Engineer: This site on a bacterial nucleotidyltransferase family protein mixes an exposed strand edge, hydrophobic side chains and charged groups. How does a 66-residue minibinder cover such a surface while paying for the water it strips from polar atoms?

The target sequence is MAIPPIQDDLREFLRLLGAKGARFLLVGGYAVNYYGYVRATGDMDVWVGPSAENAERVAAAIREFGFDVPELSPELFTDPDAVVRMGERPFRIEVLTTISGVAFDECYEKRVVEHLGDTEVPFISLDHLKTNKRAAGRPKDRADVHELSARRRRRTP

The starting binder is MSDVVRYRPTADGEVRSEEIDGVRVVVPLDDDLPPDLRYLLIARRDDEELADRVLERVRERARRRR

Predicted complex (target, then binder):
Amino acid sequence: MAIPPIQDDLREFLRLLGAKGARFLLVGGYAVNYYGYVRATGDMDVWVGPSAENAERVAAAIREFGFDVPELSPELFTDPDAVVRMGERPFRIEVLTTISGVAFDECYEKRVVEHLGDTEVPFISLDHLKTNKRAAGRPKDRADVHELSARRRRRTP
Amino acid sequence: MSDVVRYRPTADGEVRSEEIDGVRVVVPLDDDLPPDLRYLLIARRDDEELADRVLERVRERARRRR
Repeated sequence: MAIPPIQDDLREFLRLLGAKGARFLLVGGYAVNYYGYVRATGDMDVWVGPSAENAERVAAAIREFGFDVPELSPELFTDPDAVVRMGERPFRIEVLTTISGVAFDECYEKRVVEHLGDTEVPFISLDHLKTNKRAAGRPKDRADVHELSARRRRRTP
Repeated sequence: MSDVVRYRPTADGEVRSEEIDGVRVVVPLDDDLPPDLRYLLIARRDDEELADRVLERVRERARRRR
């Protein structure tokens, strides 16, 4: 499968996360597009590992990206209820510490890593993406699960 | 090689921070930044529509000051 197009400023954010050694996964609409159900998406959804050490690295990346402000404390990135958004459509980045139905360390272990030049782009695995969407349960999420499942149903050698 | 427009709020620029209905909005006051990457919002995950409404109010106030 081909990596979806990623605007240069959003790609720079992913590069900064990698340069700081942060653990993260692309989830949501970008992951759905990666697995071949192409649809419009308004956000790049970045799921970060919620450890205190990783939170420091995520905060450092966001500060270097351009938000070197006191409100951006590392504790935001250990808080399961906090969401940080940068920008607005079509170049909005959403940074999350939790998503429904899955745990970060298990998903990170099974990640699918792609490359855009020297930028690593780690995606949630297809199986974990479906688990997440089933647990989230919105009509859009159920539609995504249906489409992602249909792609594999008829391909038995 | 083409020029790449990078999001760069100034380190020396003034930054406005306010809380509206539980949503923290951080806006650099320097207009050099690309309009699409100008805002940082901190919200609770259950408040997605509220955060969008708060951002729209902030943008409308900024337009009126011009």

Analyst: Every verdict on binding here comes from a prediction about the interface, and the structures too are computed rather than measured. At the start, the binder's fourth strand pairs with the target strand carrying V83 and R85. Each variant is built on the best design so far and compared with it.

Engineer: What do the binder swaps V4N, V26M and R45P do together?

Analyst: Predicted affinity stays about the same, so the start is retained. Loop position 4 has no steady target contact either way, and M26, in the third strand, lies against target V69 and E71 as valine did. Proline at loop position 45 trades hydrogen bonds to target P80, D81 and T98 for packing against D81 and V83. Gains and losses could be cancelling.

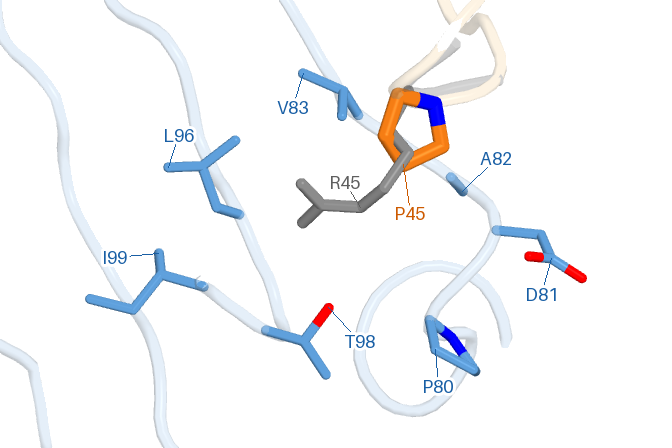
Binder swap R45P, with the old side chain gray, the new one orange, and target residues including P80, D81, V83 and T98 blue. Dashes in these pictures mark polar contacts in a single prediction; some don't hold up in repeat predictions, and the text doesn't count them.

Engineer: What about reversing a loop charge with D12R?

Analyst: Predicted affinity is essentially unchanged, and the swap is not kept. Neither side chain holds a lasting contact with the target, so the charge probably has little to act on here.

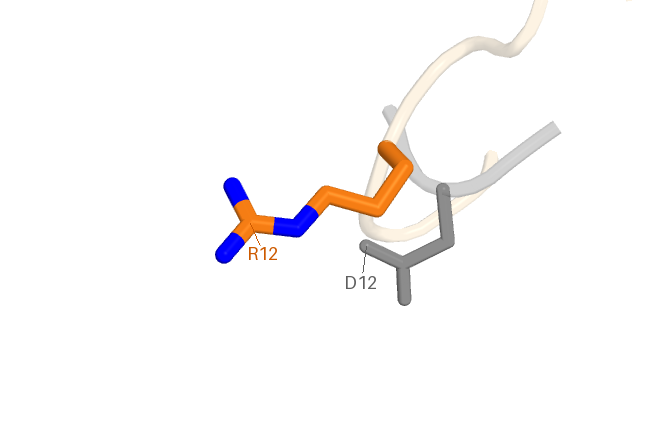
Binder swap D12R, with no target residue near enough to draw.

Engineer: And L41V, in the fourth strand?

Analyst: Predicted affinity increases, making this the best design so far. Both residues form the same backbone hydrogen bond with target R85, so the contacts don't explain the gain. Valine branches at its beta carbon and favors extended backbones, which may steady the pairing strand.

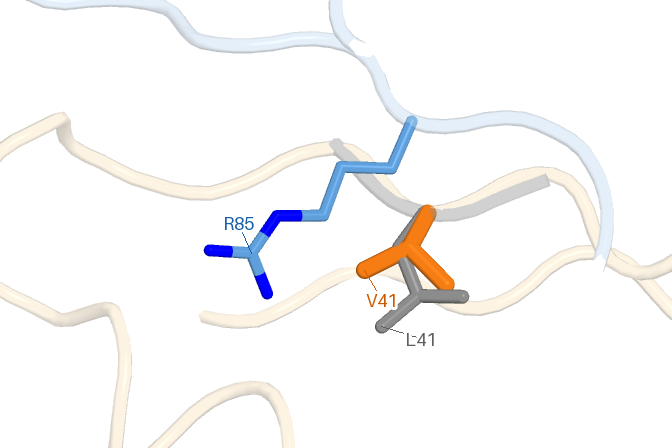
Binder swap L41V beside target R85.

Engineer: With V41 in place, how do V5R, V26L and L40M fare?

Analyst: They leave predicted affinity about level, and none is carried forward. R5, in the first strand, only grazes target D9, while L26 still meets target V69 and E71. In the fourth strand, M40 keeps leucine's contacts with target F67, V84 and M86 and adds L72. Binder R44 gains a salt bridge to target D81, but binder Y7 and I42 lose some packing. Methionine seems tolerable at 40, at least in this company.

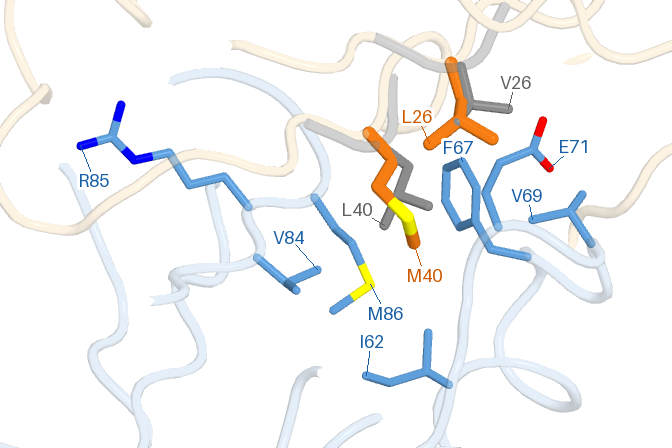
Binder swaps L40M and V26L among target F67, V69, E71, V84 and M86.

Engineer: What happens when R45G removes that loop side chain?

Analyst: Predicted affinity decreases, so arginine stays. Glycine preserves the backbone hydrogen bond to target D81, but loses the packing against it and the hydrogen bonds to target T98. Those losses, perhaps with a floppier loop, are the likely cost.

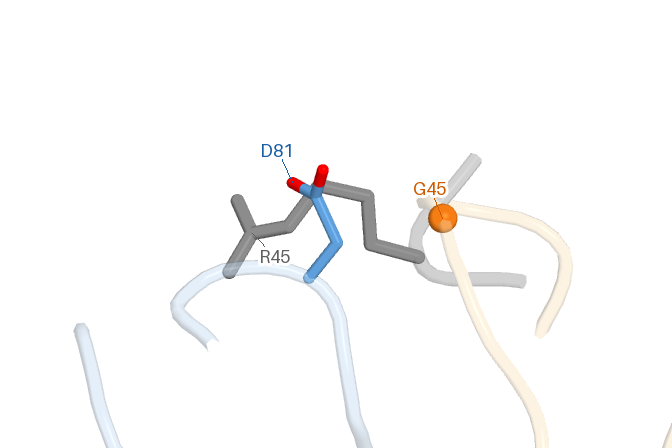
Binder swap R45G near target D81, with the old binder laid onto the new pose.

Engineer: And a hydrophobic residue there, R45L?

Analyst: This decreases predicted affinity too, and is dropped. Leucine keeps the backbone bond to target D81 and rests against D81 and V83, but its side chain cannot hydrogen-bond to target T98. Nonpolar packing apparently doesn't replace arginine's polar contacts.

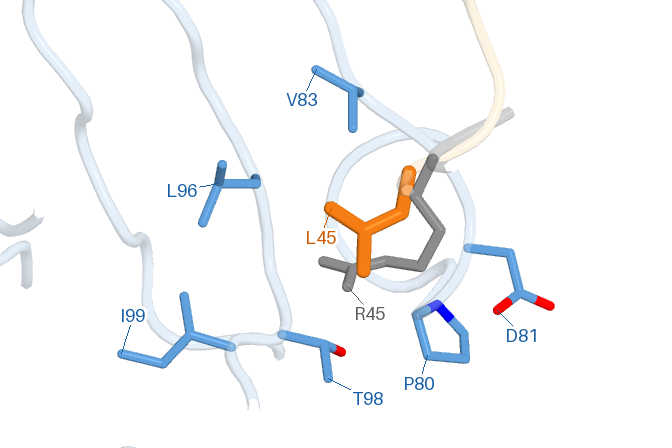
Binder swap R45L with target P80, D81, V83 and T98.

Engineer: How about R6N in the first strand, R45F in the loop and A51S in the helix?

Analyst: Predicted affinity decreases sharply, and all three are discarded. The binder can no longer be placed reliably on the target, so there are no new contacts to read. Beforehand, R6 only brushes target D9, and A51 target R85. That makes the loss of the well-connected R45 a reasonable suspect, though this variant doesn't isolate it.

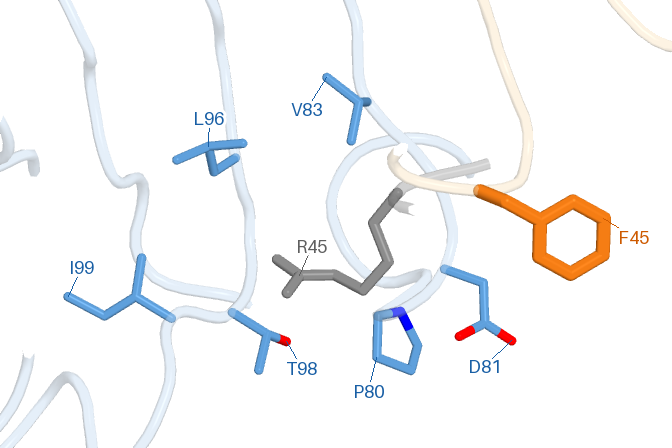
Binder swap R45F, drawn with target P80, D81, V83 and T98.

Engineer: Back in the fourth strand, what does V41A do?

Analyst: It decreases predicted affinity, so valine remains. The backbone bond to target R85 survives, while elsewhere binder Y7 leaves target F67 and binder E48 gains a hydrogen bond to R85. Since valine outranks both larger leucine and smaller alanine, strand preference is a more plausible explanation than size alone.

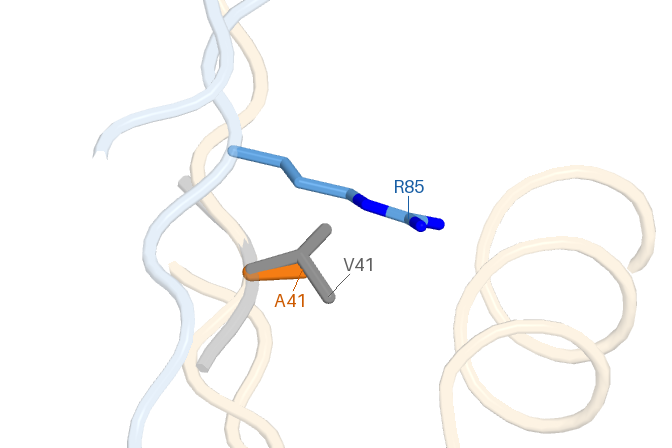
Binder swap V41A beside target R85.

Engineer: What about R8Y, in the first strand?

Analyst: Predicted affinity increases, and this variant becomes the best design so far. Arginine has no stable partner on the target, whereas tyrosine lies against target V69, P70 and E71 and hydrogen-bonds to E71. A ring with a hydroxyl seems suited to this partly nonpolar, partly acidic loop. Binder R24 also gains a salt bridge to E71, binder T10 meets target D68, and binder L33 reaches target F67 as Y7 leaves it.

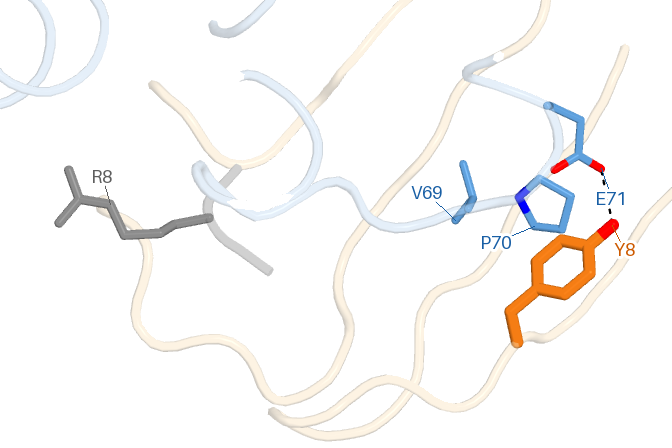
Binder swap R8Y with target V69, P70 and E71, the old binder laid onto the new pose.

Engineer: Keeping Y8, what follows from L40E?

Analyst: A large decrease in predicted affinity, with no dependable bound arrangement, so leucine stays. L40 sits against target F67, V84 and M86. Glutamate would bring a charge into that hydrophobic patch, probably shedding water with nothing to compensate.

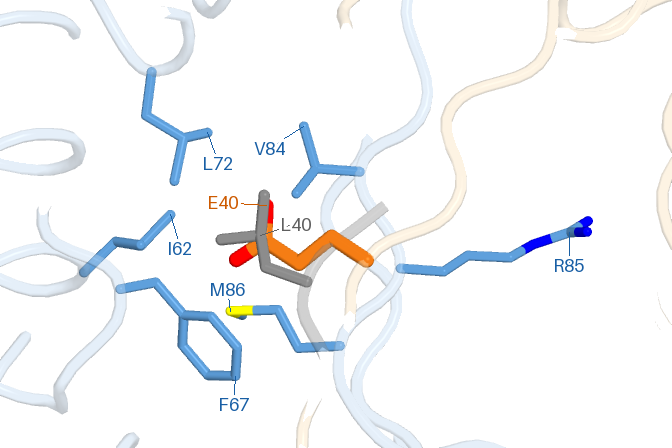
Binder swap L40E, drawn with target F67, L72, V84 and M86.

Engineer: And the small, uncharged L40S?

Analyst: Again predicted affinity decreases steeply, the binder's placement is uncertain, and the swap is dropped. Charge is therefore unlikely to be the only problem at 40. Serine is presumably too short and polar to cover target F67, V84 and M86 as leucine does.

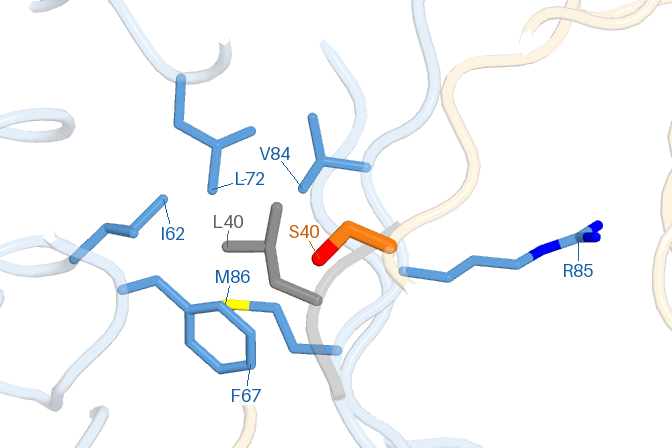
Binder swap L40S, drawn with target F67, L72, V84 and M86.

Engineer: How does R45P behave alone on this design?

Analyst: Here predicted affinity decreases, and R45 is retained. Proline touches target D81 and V83 as arginine does, but the hydrogen bonds to the backbone of target P80 and D81 disappear, consistent with proline having no donor. Binder R44 also loses its salt bridge to D81. The earlier neutral result involved other swaps and a different background, either of which might have masked a cost.

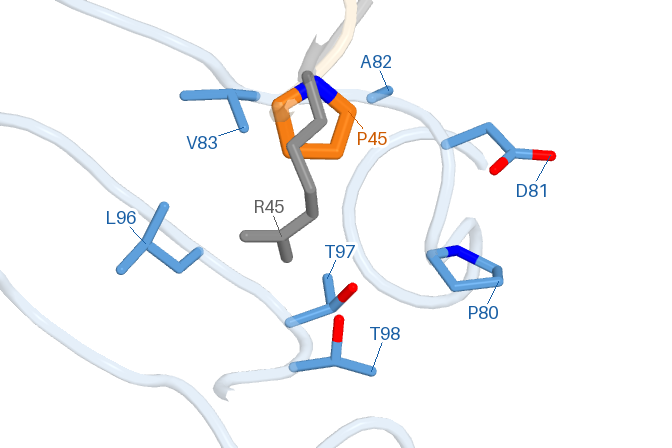
Binder swap R45P with target P80, D81, V83 and T98.

Engineer: What does I42Y do in the fourth strand?

Analyst: Predicted affinity decreases greatly, so isoleucine stays. Both residues contact target L76, and the only loss is binder L33 against target F67, which hardly explains so large a drop. Tyrosine may be too bulky or polar for the space.

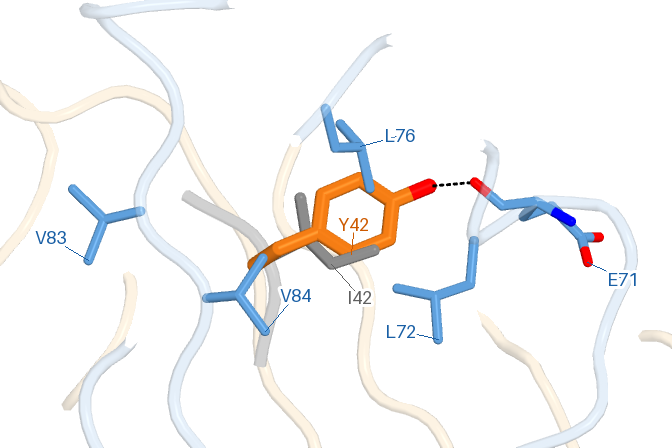
Binder swap I42Y among target E71, L72, L76, V83 and V84.

Engineer: And an aromatic ring two residues earlier, L40F?

Analyst: That decreases predicted affinity, and leucine is kept. Phenylalanine retains target F67, V84 and M86 and adds I62 and L72. However, binder V26 and L33 lose target F67, and binder T10 loses target D68. The ring may win its extra contacts by displacing other parts of the interface.

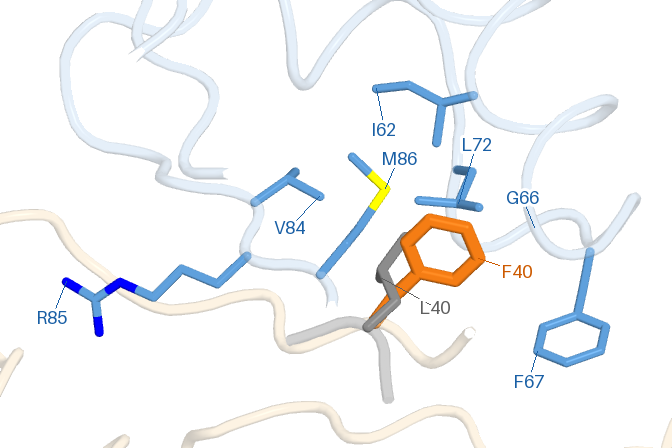
Binder swap L40F among target I62, F67, L72, V84 and M86.

Engineer: What about S17G, in the second strand?

Analyst: Predicted affinity decreases, so serine remains. It only skims target E71 in this design, and glycine makes no steady contact. Binder R24 loses its salt bridge to E71, while binder T10 and V15 come away from target D68 and V69. Glycine may loosen the sheet that presents those side chains.

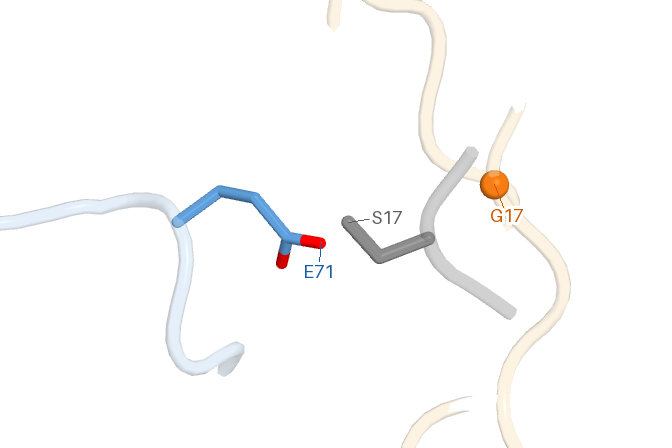
Binder swap S17G near target E71.

Engineer: How does the loop swap D31L fare?

Analyst: Predicted affinity hardly moves, and the swap is left behind. Aspartate has a glancing contact with target G66, and leucine has no regular partner. Binder T10, V15 and P28 lose some packing without a clear penalty, a caution against reading much into every lost contact.

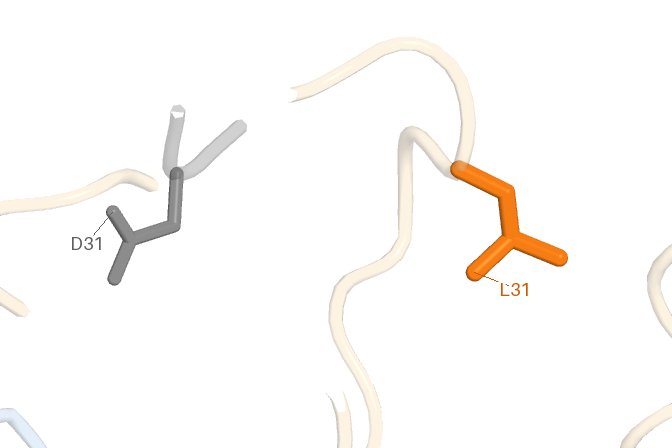
Binder swap D31L, with the old binder laid onto the new pose and no target residue near enough to draw.

Engineer: What about V26M in the third strand, with P34H in a loop and E48Q in the helix?

Analyst: Together they increase predicted affinity and give the best design so far. M26 keeps target F67 and V69 and extends to E71. H34 retains proline's contact with target D9, adds packing against target F65, and hydrogen-bonds to D9 and the F65 backbone. Q48 exchanges a salt bridge with target R85 for a hydrogen bond, touches target V83, and removes a negative charge near target E94. Better packing, new hydrogen bonds and less repulsion could each contribute, but their shares can't be separated.

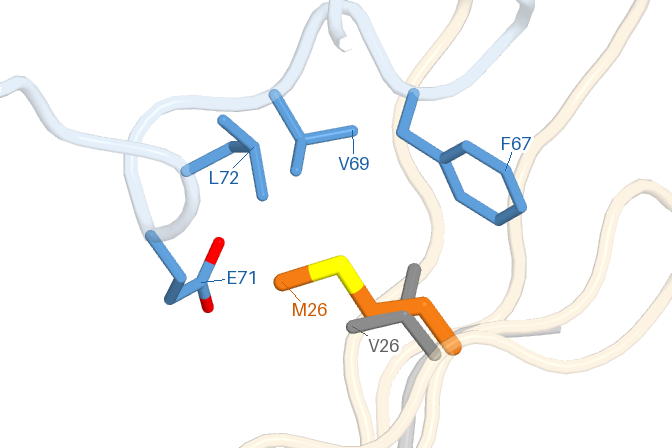
Binder swap V26M with target F67, V69, E71 and L72.

Engineer: From there, what do the loop swaps D12R, H34P and D36P do?

Analyst: Predicted affinity increases, and all three are carried forward. R12 hydrogen-bonds to the backbone of target F65, where aspartate only brushed target E64 and G66. Restoring P34 gives up histidine's hydrogen bonds but keeps contact with target D9.

Binder D36 had a hydrogen bond to target Q7 but sat near the like charge of target D9. P36 instead nestles against target D9, L10, F65 and I93, and its backbone accepts a hydrogen bond from target G87. A rigid, uncharged residue plausibly suits that largely hydrophobic spot. Still, no swap can take sole credit, and D12R's earlier neutral result came in a different background.

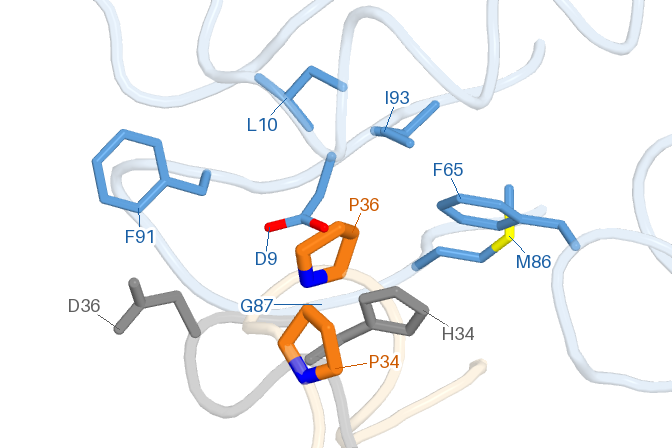
Binder swaps D36P and H34P with target D9, L10, F65, G87, F91 and I93, the old binder laid onto the new pose.

Engineer: And V15T in the second strand, A43F in the fourth, and R45E?

Analyst: There is a large decrease in predicted affinity, so none is kept. T15 loses valine's faint contacts with target G66, F67 and V69. F43 keeps the backbone bond to target V83 and packs against V83 and R85, while binder Q48 loses its packing on both. E45 holds only the backbone bond to target D81, losing the bonds to target P80 and T98. Binder R24's salt bridge also goes. Crowding by the ring and repulsion between E45 and target D81 are both possible causes.

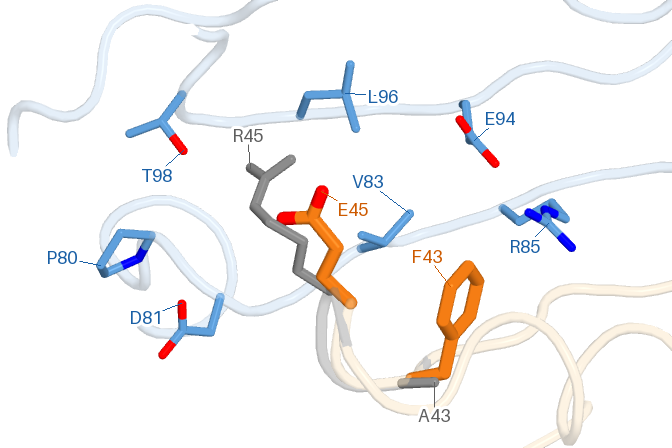
Binder swaps R45E and A43F with target P80, D81, V83, R85 and T98.

Engineer: Which design comes out best overall?

Analyst: The one carrying R8Y, D12R, V26M, D36P, L41V and E48Q relative to the start. Its predicted affinity is far higher than the starting binder's, and its interface is modelled with confidence.

Its sequence is MSDVVRYYPTARGEVRSEEIDGVRVMVPLDDDLPPPLRYLVIARRDDQELADRVLERVRERARRRR

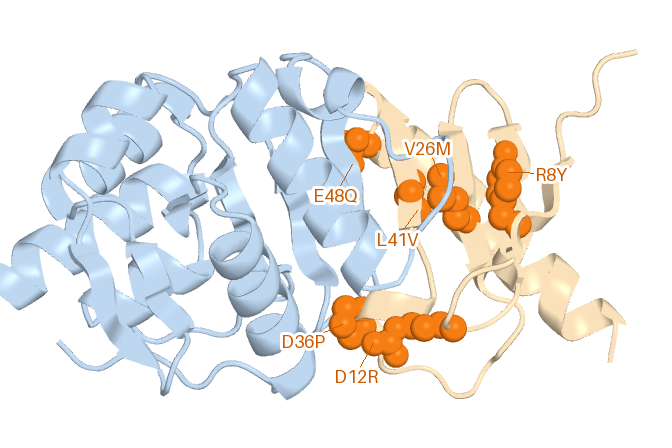
The whole final complex, with the target pale blue, the binder pale orange and the side chains that differ from the start as orange spheres.

Engineer: So what does this target want from a binder?

Analyst: The predictions favor a paired strand, with binder positions 41 and 43 bonding to the backbone of target R85 and V83, and valine preferred at 41. Position 40 calls for a medium-sized hydrophobic side chain against target F67, V84 and M86, either leucine or possibly methionine. Isoleucine suits 42, against target L76. Arginine is favored at 45, where it reaches target P80, D81 and T98, and tyrosine at 8, over target V69, P70 and E71.

Around that core, the best predicted design pairs binder R24 with target E71, binder R44 with target D81, and binder D52 with target R85 and R92. It also carries R12, M26, P36 and Q48, though their support comes only from combined swaps.

The predictions disfavor charged, small polar or aromatic residues at binder position 40, tyrosine at 42, alanine at 41 and glycine at 17. They also argue against giving up R45's hydrogen bonds, or adding bulk that gains local contacts while its neighbors lose theirs.